# Mutating a minibinder against ribosomal protein uS8

The binder covers a mixed surface on bacterial small ribosomal subunit protein uS8: an acidic stretch of helix, a loop of charged and aromatic residues, a glutamate on a strand, and a glycine-rich loop bearing a leucine. The starting design is a helical minibinder of 66 residues.

Target sequence: MSMQDPLADMLTRIRNAQMAEHASVEMPSSKVKAAVAKVLKEEGYITDARVEGEIQKTLIIDLKYYEGKPVIENLKRSSRPGLRTYAGKEGLPKVKGGLGIAIVSTNKGVMTDRAARAAGVGGEILCTVF

Starting binder: DEEDEIIDYMFDQMGEYAYYLRKKGKLSIRLRNLFFKFYDYKENGGEFDDALDVYIEFMKELKKLQ

Structures and outcomes alike are computed rather than measured, so every verdict on binding is a prediction from a modeled interface. Each step mutates the incumbent, the best design so far, and is compared with it.

## Step 1: F11W+A18E+Y39F

Binder F11 rests on target G97, A18 grazes target L99, and Y39 lies against target K96 and G97. The calculation strongly disfavors the combination and finds no reliable pose. A charge beside the leucine may be costly, but no mutation is tested separately.

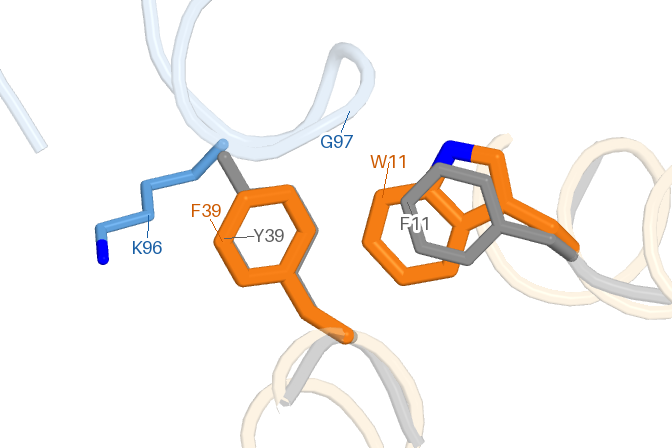
Y39F and F11W laid onto the earlier pose near target K96 and G97, with old side chains gray, new ones orange and target residues blue. The close-ups each come from a single predicted structure, whose polar contacts are dashed; the discussion ignores those that don't recur across predictions.

## Step 2: K23N

Binder K23 lies against target E43 and forms a salt bridge with it. Asparagine is strongly disfavored, leaving the binder's placement uncertain. The short, neutral side chain probably cannot replace lysine's attraction to this acidic patch.

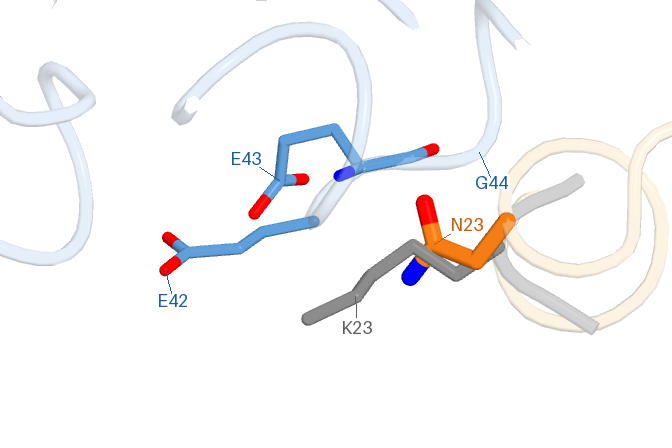
K23N beside target E42, E43 and G44.

## Step 3: F11Y+G25Y+I29V

Binder F11 touches target G97, and loop residue G25 skims target Y66. Binder I29 contacts target E67 and K69, its backbone hydrogen-bonding to E67. This set is disfavored, and no dependable pose emerges to explain why.

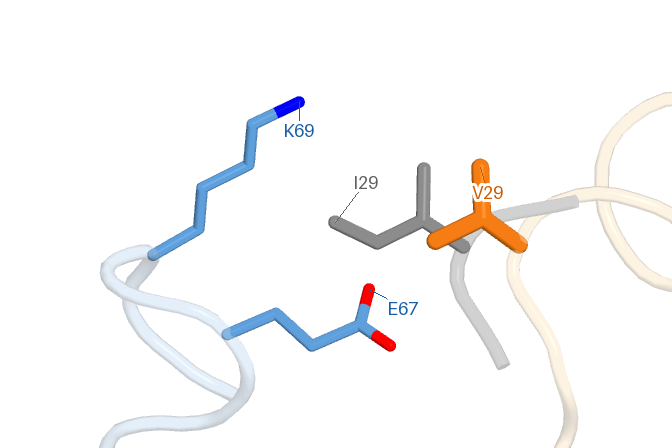
I29V beside target E67 and K69.

## Step 4: I29F

Binder I29, which meets target E67 and K69 from the start of helix 2, now changes alone. The calculation has no clear preference, so the incumbent stays. Phenylalanine keeps the K69 contact and loses E67, while binder A18 settles on target L99, perhaps in compensation.

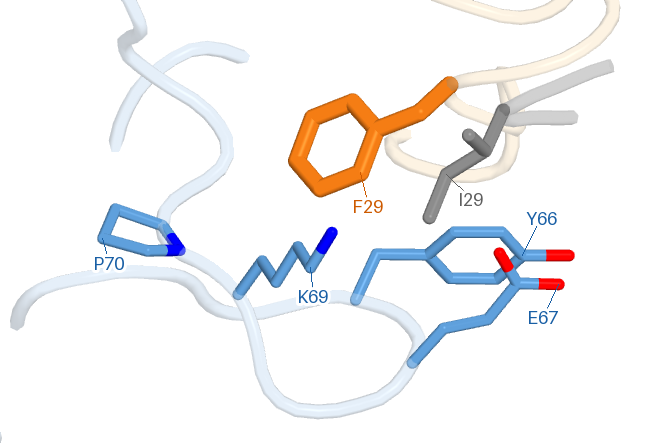
I29F with target Y66, E67, K69 and P70.

## Step 5: F11H+K23R+Y39W

Binder F11 and Y39 cover target G97, Y39 also meets target K96, and K23 pairs with target E43. Together the mutations are disfavored. Binder R23 keeps the salt bridge and adds a hydrogen bond to the target E42 backbone, and W39 retains tyrosine's contacts. However, H11 hardly reaches G97 and binder F36 leaves target F130, so looser packing may be responsible.

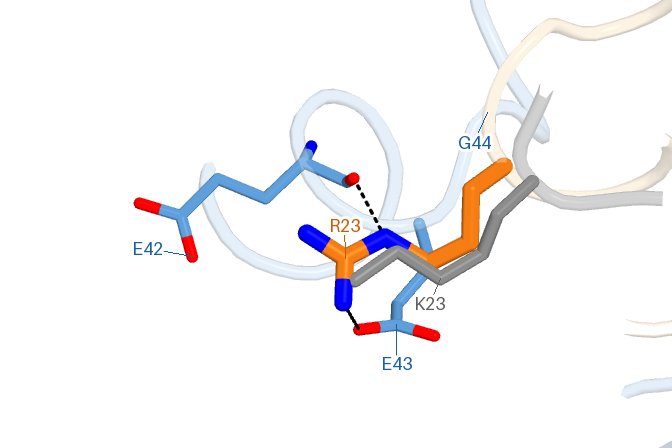
K23R near target E42, E43 and G44.

## Step 6: Y19R+K23R+F36Y

Binder Y19 hydrogen-bonds to target E43 and leans on target R114, K23 pairs with E43, and F36 contacts target K96, L99 and F130. The calculation favors this variant, which becomes the incumbent.

Binder R19 hydrogen-bonds to the target G98 backbone and touches L99. Binder Y36 gives up F130 but hydrogen-bonds to target E73, which phenylalanine's side chain cannot do. These bonds may outweigh placing R19 near the positive R114 and losing the salt bridges from binder positions 16 and 23.

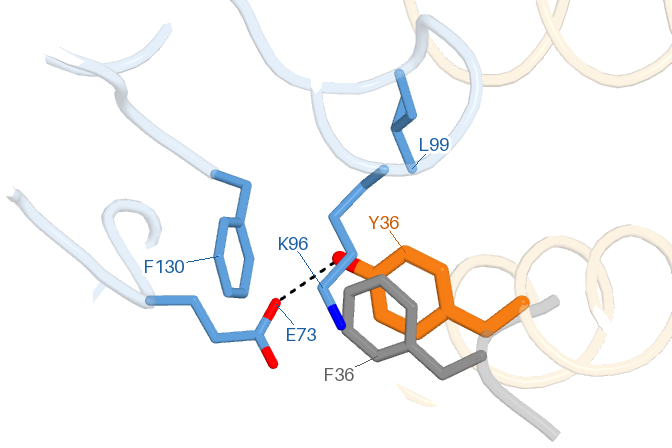
F36Y among target E73, K96, L99 and F130.

## Step 7: R19N+R23L+K26L

Binder R19 engages target G98 and L99, R23 rests on target E43, and K26 brushes target Y66. Their replacement is strongly disfavored, with no trustworthy pose. Removing so much positive charge plausibly weakens the predicted attraction to the target's glutamates.

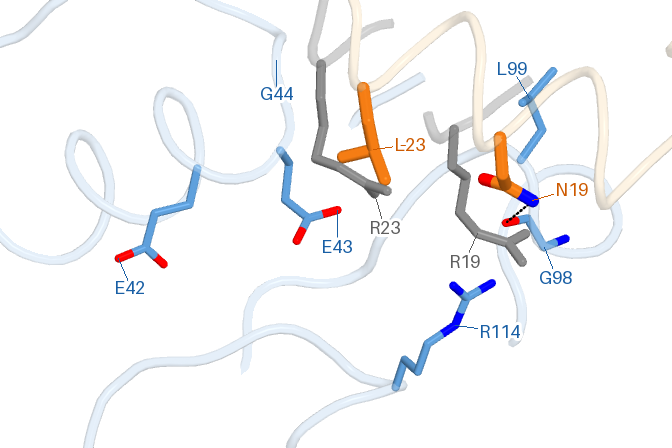
R19N and R23L with target E42, E43, G98, L99 and R114.

## Step 8: F11H+S28T+Y39W

Binder F11 sits on target G97, Y39 spans target K96 and G97, and loop residue S28 only skirts target Y66 and E67. The set is favored and carried forward.

Binder H11 hydrogen-bonds to the G97 backbone, T28 packs against Y66, and W39 keeps tyrosine's partners. Binder L27 and F35 also gain contact with target L99 and G97, respectively. F11H and Y39W were part of the disfavored step 5, so the difference may lie in T28 or in the R19 and Y36 now present.

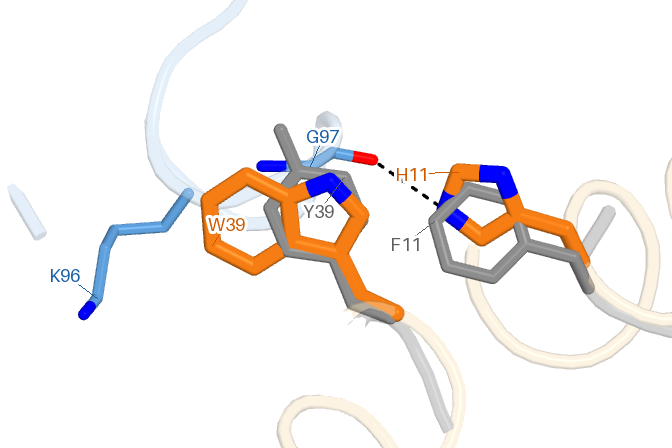
Y39W and F11H beside target K96 and G97.

## Step 9: R19K

Binder R19 donates a hydrogen bond to the target G98 backbone, close to target R114. Although it preserves the charge, lysine is strongly disfavored. The bond disappears, the like charge remains, and binder R23 leaves target E42 and E43, though binder E16 regains its salt bridge with R114. Arginine's longer reach and branched hydrogen-bonding tip probably matter here.

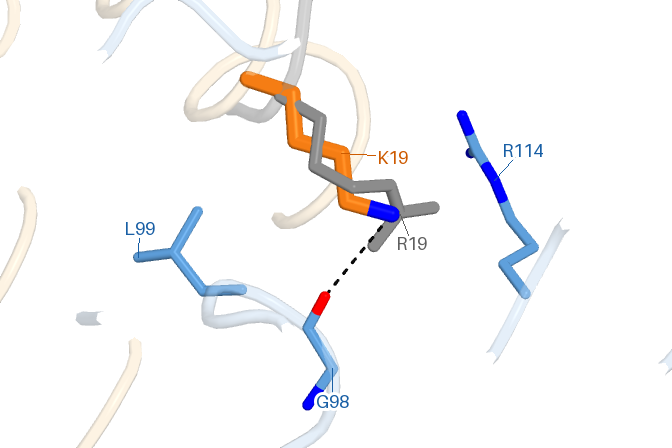
R19K near target G98, L99 and R114.

## Step 10: R19I+R32F+F35L

Binder R19 bonds to target G98, R32 forms a salt bridge with target E73, and F35 covers target G97 and L99. The calculation strongly disfavors the variant and cannot place it reliably. A likely cause is that hydrophobic side chains cannot reproduce the arginines' polar bonds.

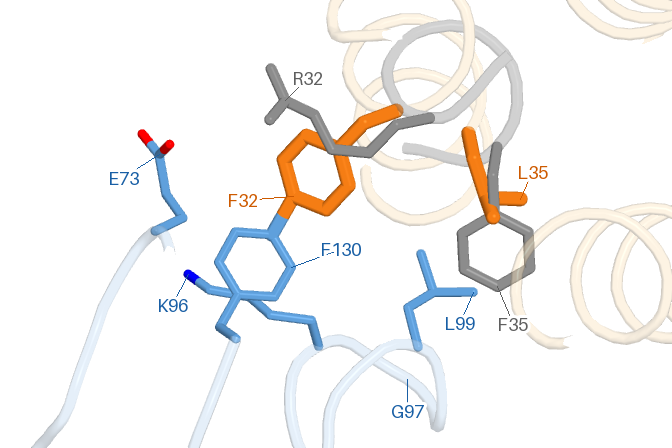
R32F and F35L with target E73, K96, G97, L99 and F130.

## Step 11: K26L+R32K+F35L

Binder K26 lightly touches target Y66, R32 lies along and pairs with target E73, and F35 spans target G97 and L99. The result is strongly disfavored. Binder K32 keeps the salt bridge without the packing, L35 reaches only L99, and L26 stays peripheral. The smaller side chains at 32 and 35 may cover too little surface.

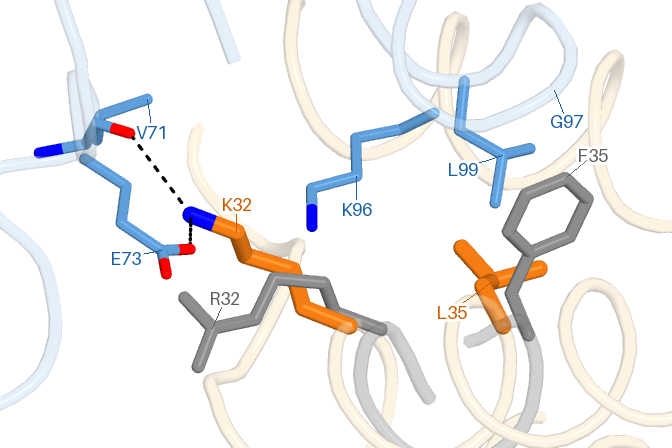
R32K and F35L near target V71, E73, K96, G97 and L99.

## Step 12: R22Y+F35I+W39G

Binder R22 forms a salt bridge with target E43, hydrogen-bonds to target Y45 and the E43 and L99 backbones, and packs against target G44, Y45 and V71. Binder F35 and W39 cover the loop around target G97. Changing them is strongly disfavored, and no convincing pose remains. The loss of both the polar network and the aromatic cover probably contributes.

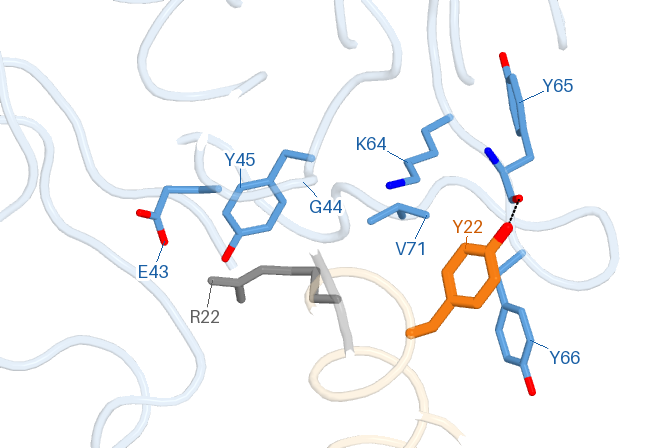
R22Y among target E43, G44, Y45, K64, Y66 and V71.

## Step 13: G15V

Binder G15, in helix 1, has no persistent contact with the target. Valine is favored by the calculation and joins the incumbent. It packs against target G98, while binder R19 trades its G98 bond for a salt bridge with target E43 and binder E16 pairs with target R114. Valine likely fills a gap between glycines, and may also steady the helix.

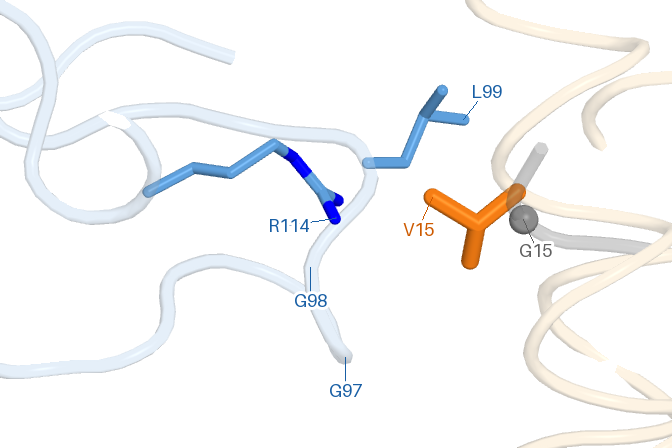
G15V near target G97, G98, L99 and R114.

## Step 14: Y41D+V54I+L62Y

Binder Y41 in helix 2 and V54 and L62 in helix 3 make no lasting target contact. The calculation favors the mutations, and they are kept. The new residues also stay off the interface, although binder T28 gains contact with target E67. Direct contacts do not explain the result, and an effect on the binder's fold is possible.

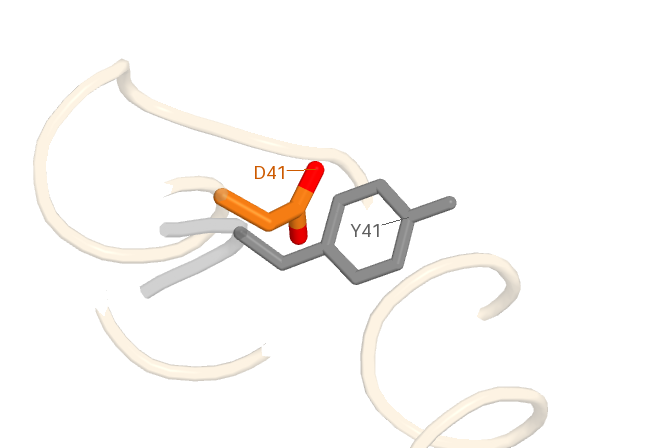
Y41D, with no target residue close enough to draw.

## Step 15: L27E

In the binder's loop, L27 just reaches target Y66 and L99. Glutamate is disfavored. Its own contacts are equally faint, and binder K26 gains a backbone bond to Y66, but binder I29 loses its bond to target E67 and R32 its packing on target E73. A charge beside these hydrophobic residues may shift the loop.

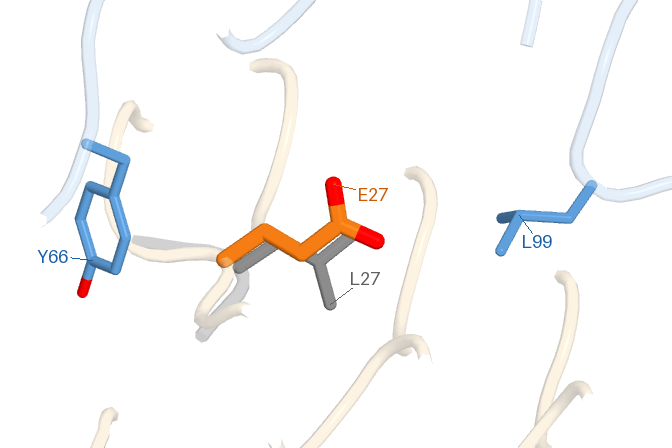
L27E beside target Y66 and L99.

## Step 16: R22M+G25F+F35Q

Binder R22 holds its network around target E43 and Y45, G25 grazes target K64 and Y66, and F35 covers target G97 and L99. This combination is strongly disfavored. Binder M22 touches Y45 and bonds through its backbone to K64 and Y66, F25 packs against that same pair, and Q35 retains only L99. The added packing apparently cannot make up for losses that include arginine's side-chain bonds.

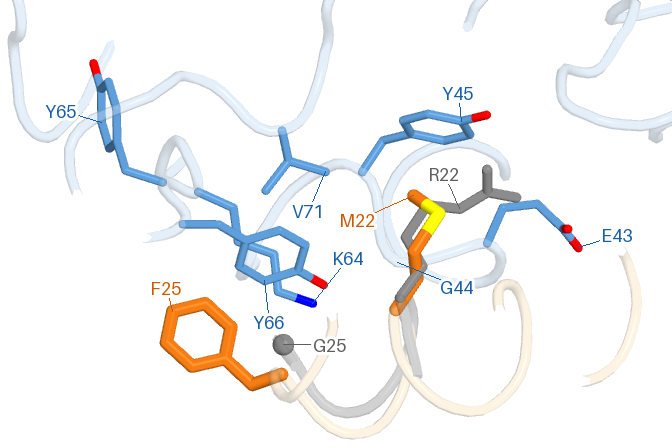
R22M and G25F with target E43, Y45, K64, Y66 and V71.

## Step 17: R23E

Binder R23 now makes only glancing contact with target E42, E43, G44 and K64. The calculation strongly disfavors reversing its charge. Binder E23 makes a backbone hydrogen bond to K64, while I29 loses its bond to target E67. Repulsion from the acidic patch is the likely reason, since charges interact without close packing.

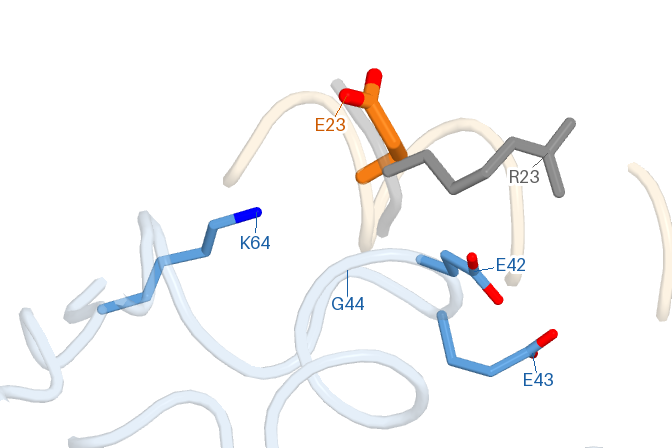
R23E near target E42, E43, G44 and K64.

## Step 18: I29F+D40E+E47S

Binder I29 contacts target E67 and K69, whereas binder D40 and E47 have no steady target partners. The variant is neither favored nor disfavored, and the incumbent stands. As in step 4, F29 keeps only K69, suggesting that this position tolerates a larger hydrophobic group without benefit.

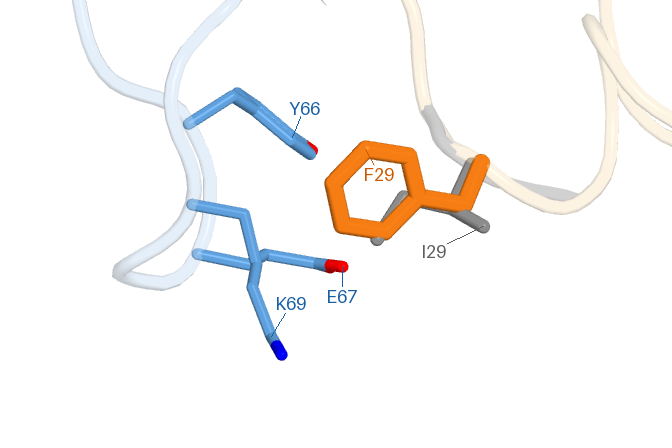
I29F beside target Y66, E67 and K69.

## Step 19: L27Y+R32Y+W39M

Binder L27 skims target Y66 and L99, R32 pairs with target E73, and W39 lies over target K96 and G97. The calculation strongly disfavors this set. Binder Y27 gains packing on target Y66 and V71, but Y32 exchanges E73 for L99 and M39 keeps only K96. Losing the salt bridge and the glycine cover probably outweighs the gains.

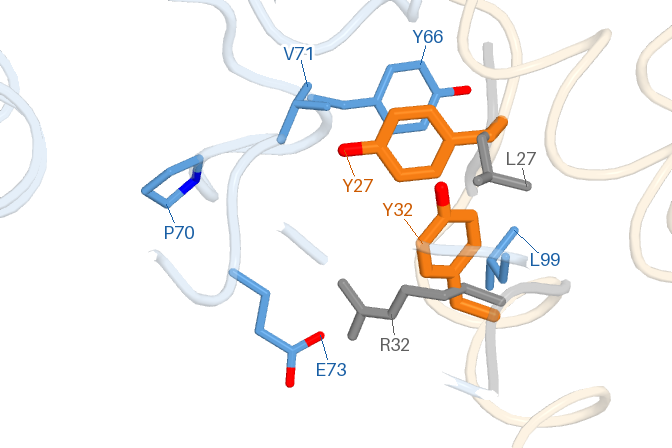
L27Y and R32Y with target Y66, P70, V71, E73 and L99.

## The resulting design

The best design comes from step 14 and is strongly favored over the start. It carries F11H+G15V+Y19R+K23R+S28T+F36Y+Y39W+Y41D+V54I+L62Y, and its interface is predicted with confidence.

Final binder: DEEDEIIDYMHDQMVEYARYLRRKGKLTIRLRNLFYKFWDDKENGGEFDDALDIYIEFMKEYKKLQ

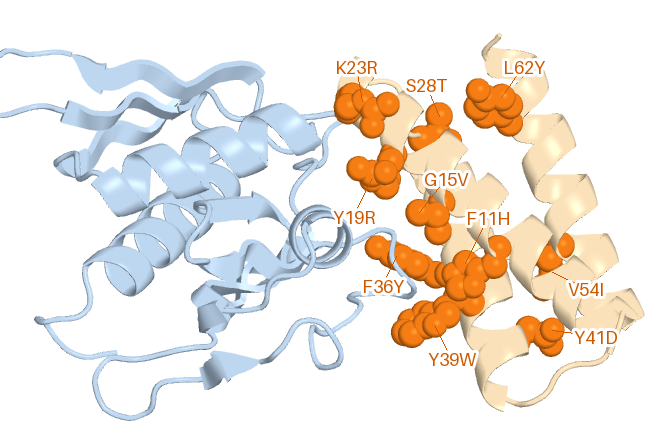
The final complex, with the target pale blue, the binder pale orange and side chains that differ from the start as orange spheres.

## What uS8 wants from a binder

Facing target E42 and E43, the predictions favor positive charge on binder helix 1. Single mutations support arginine over lysine at 19 and a basic residue at 23. Binder R22 makes an extensive polar network, though it is only ever replaced alongside other residues.

Over target K96 to L99, where glycines leave the backbone accessible, the predictions favor close cover: valine at binder position 15, rings at 35 and 39, and a hydrogen-bonding histidine at 11. Target E73 is met by binder R32 and Y36, and the target loop from Y66 to K69 by binder T28 and a hydrophobic residue at 29. Of these choices, only valine's benefit is isolated.

The predictions argue against glutamate at binder positions 23 and 27, asparagine at 23, and combinations that remove the arginines at 19, 22 or 32 or the rings at 35 or 39, even when they add hydrophobic contact elsewhere.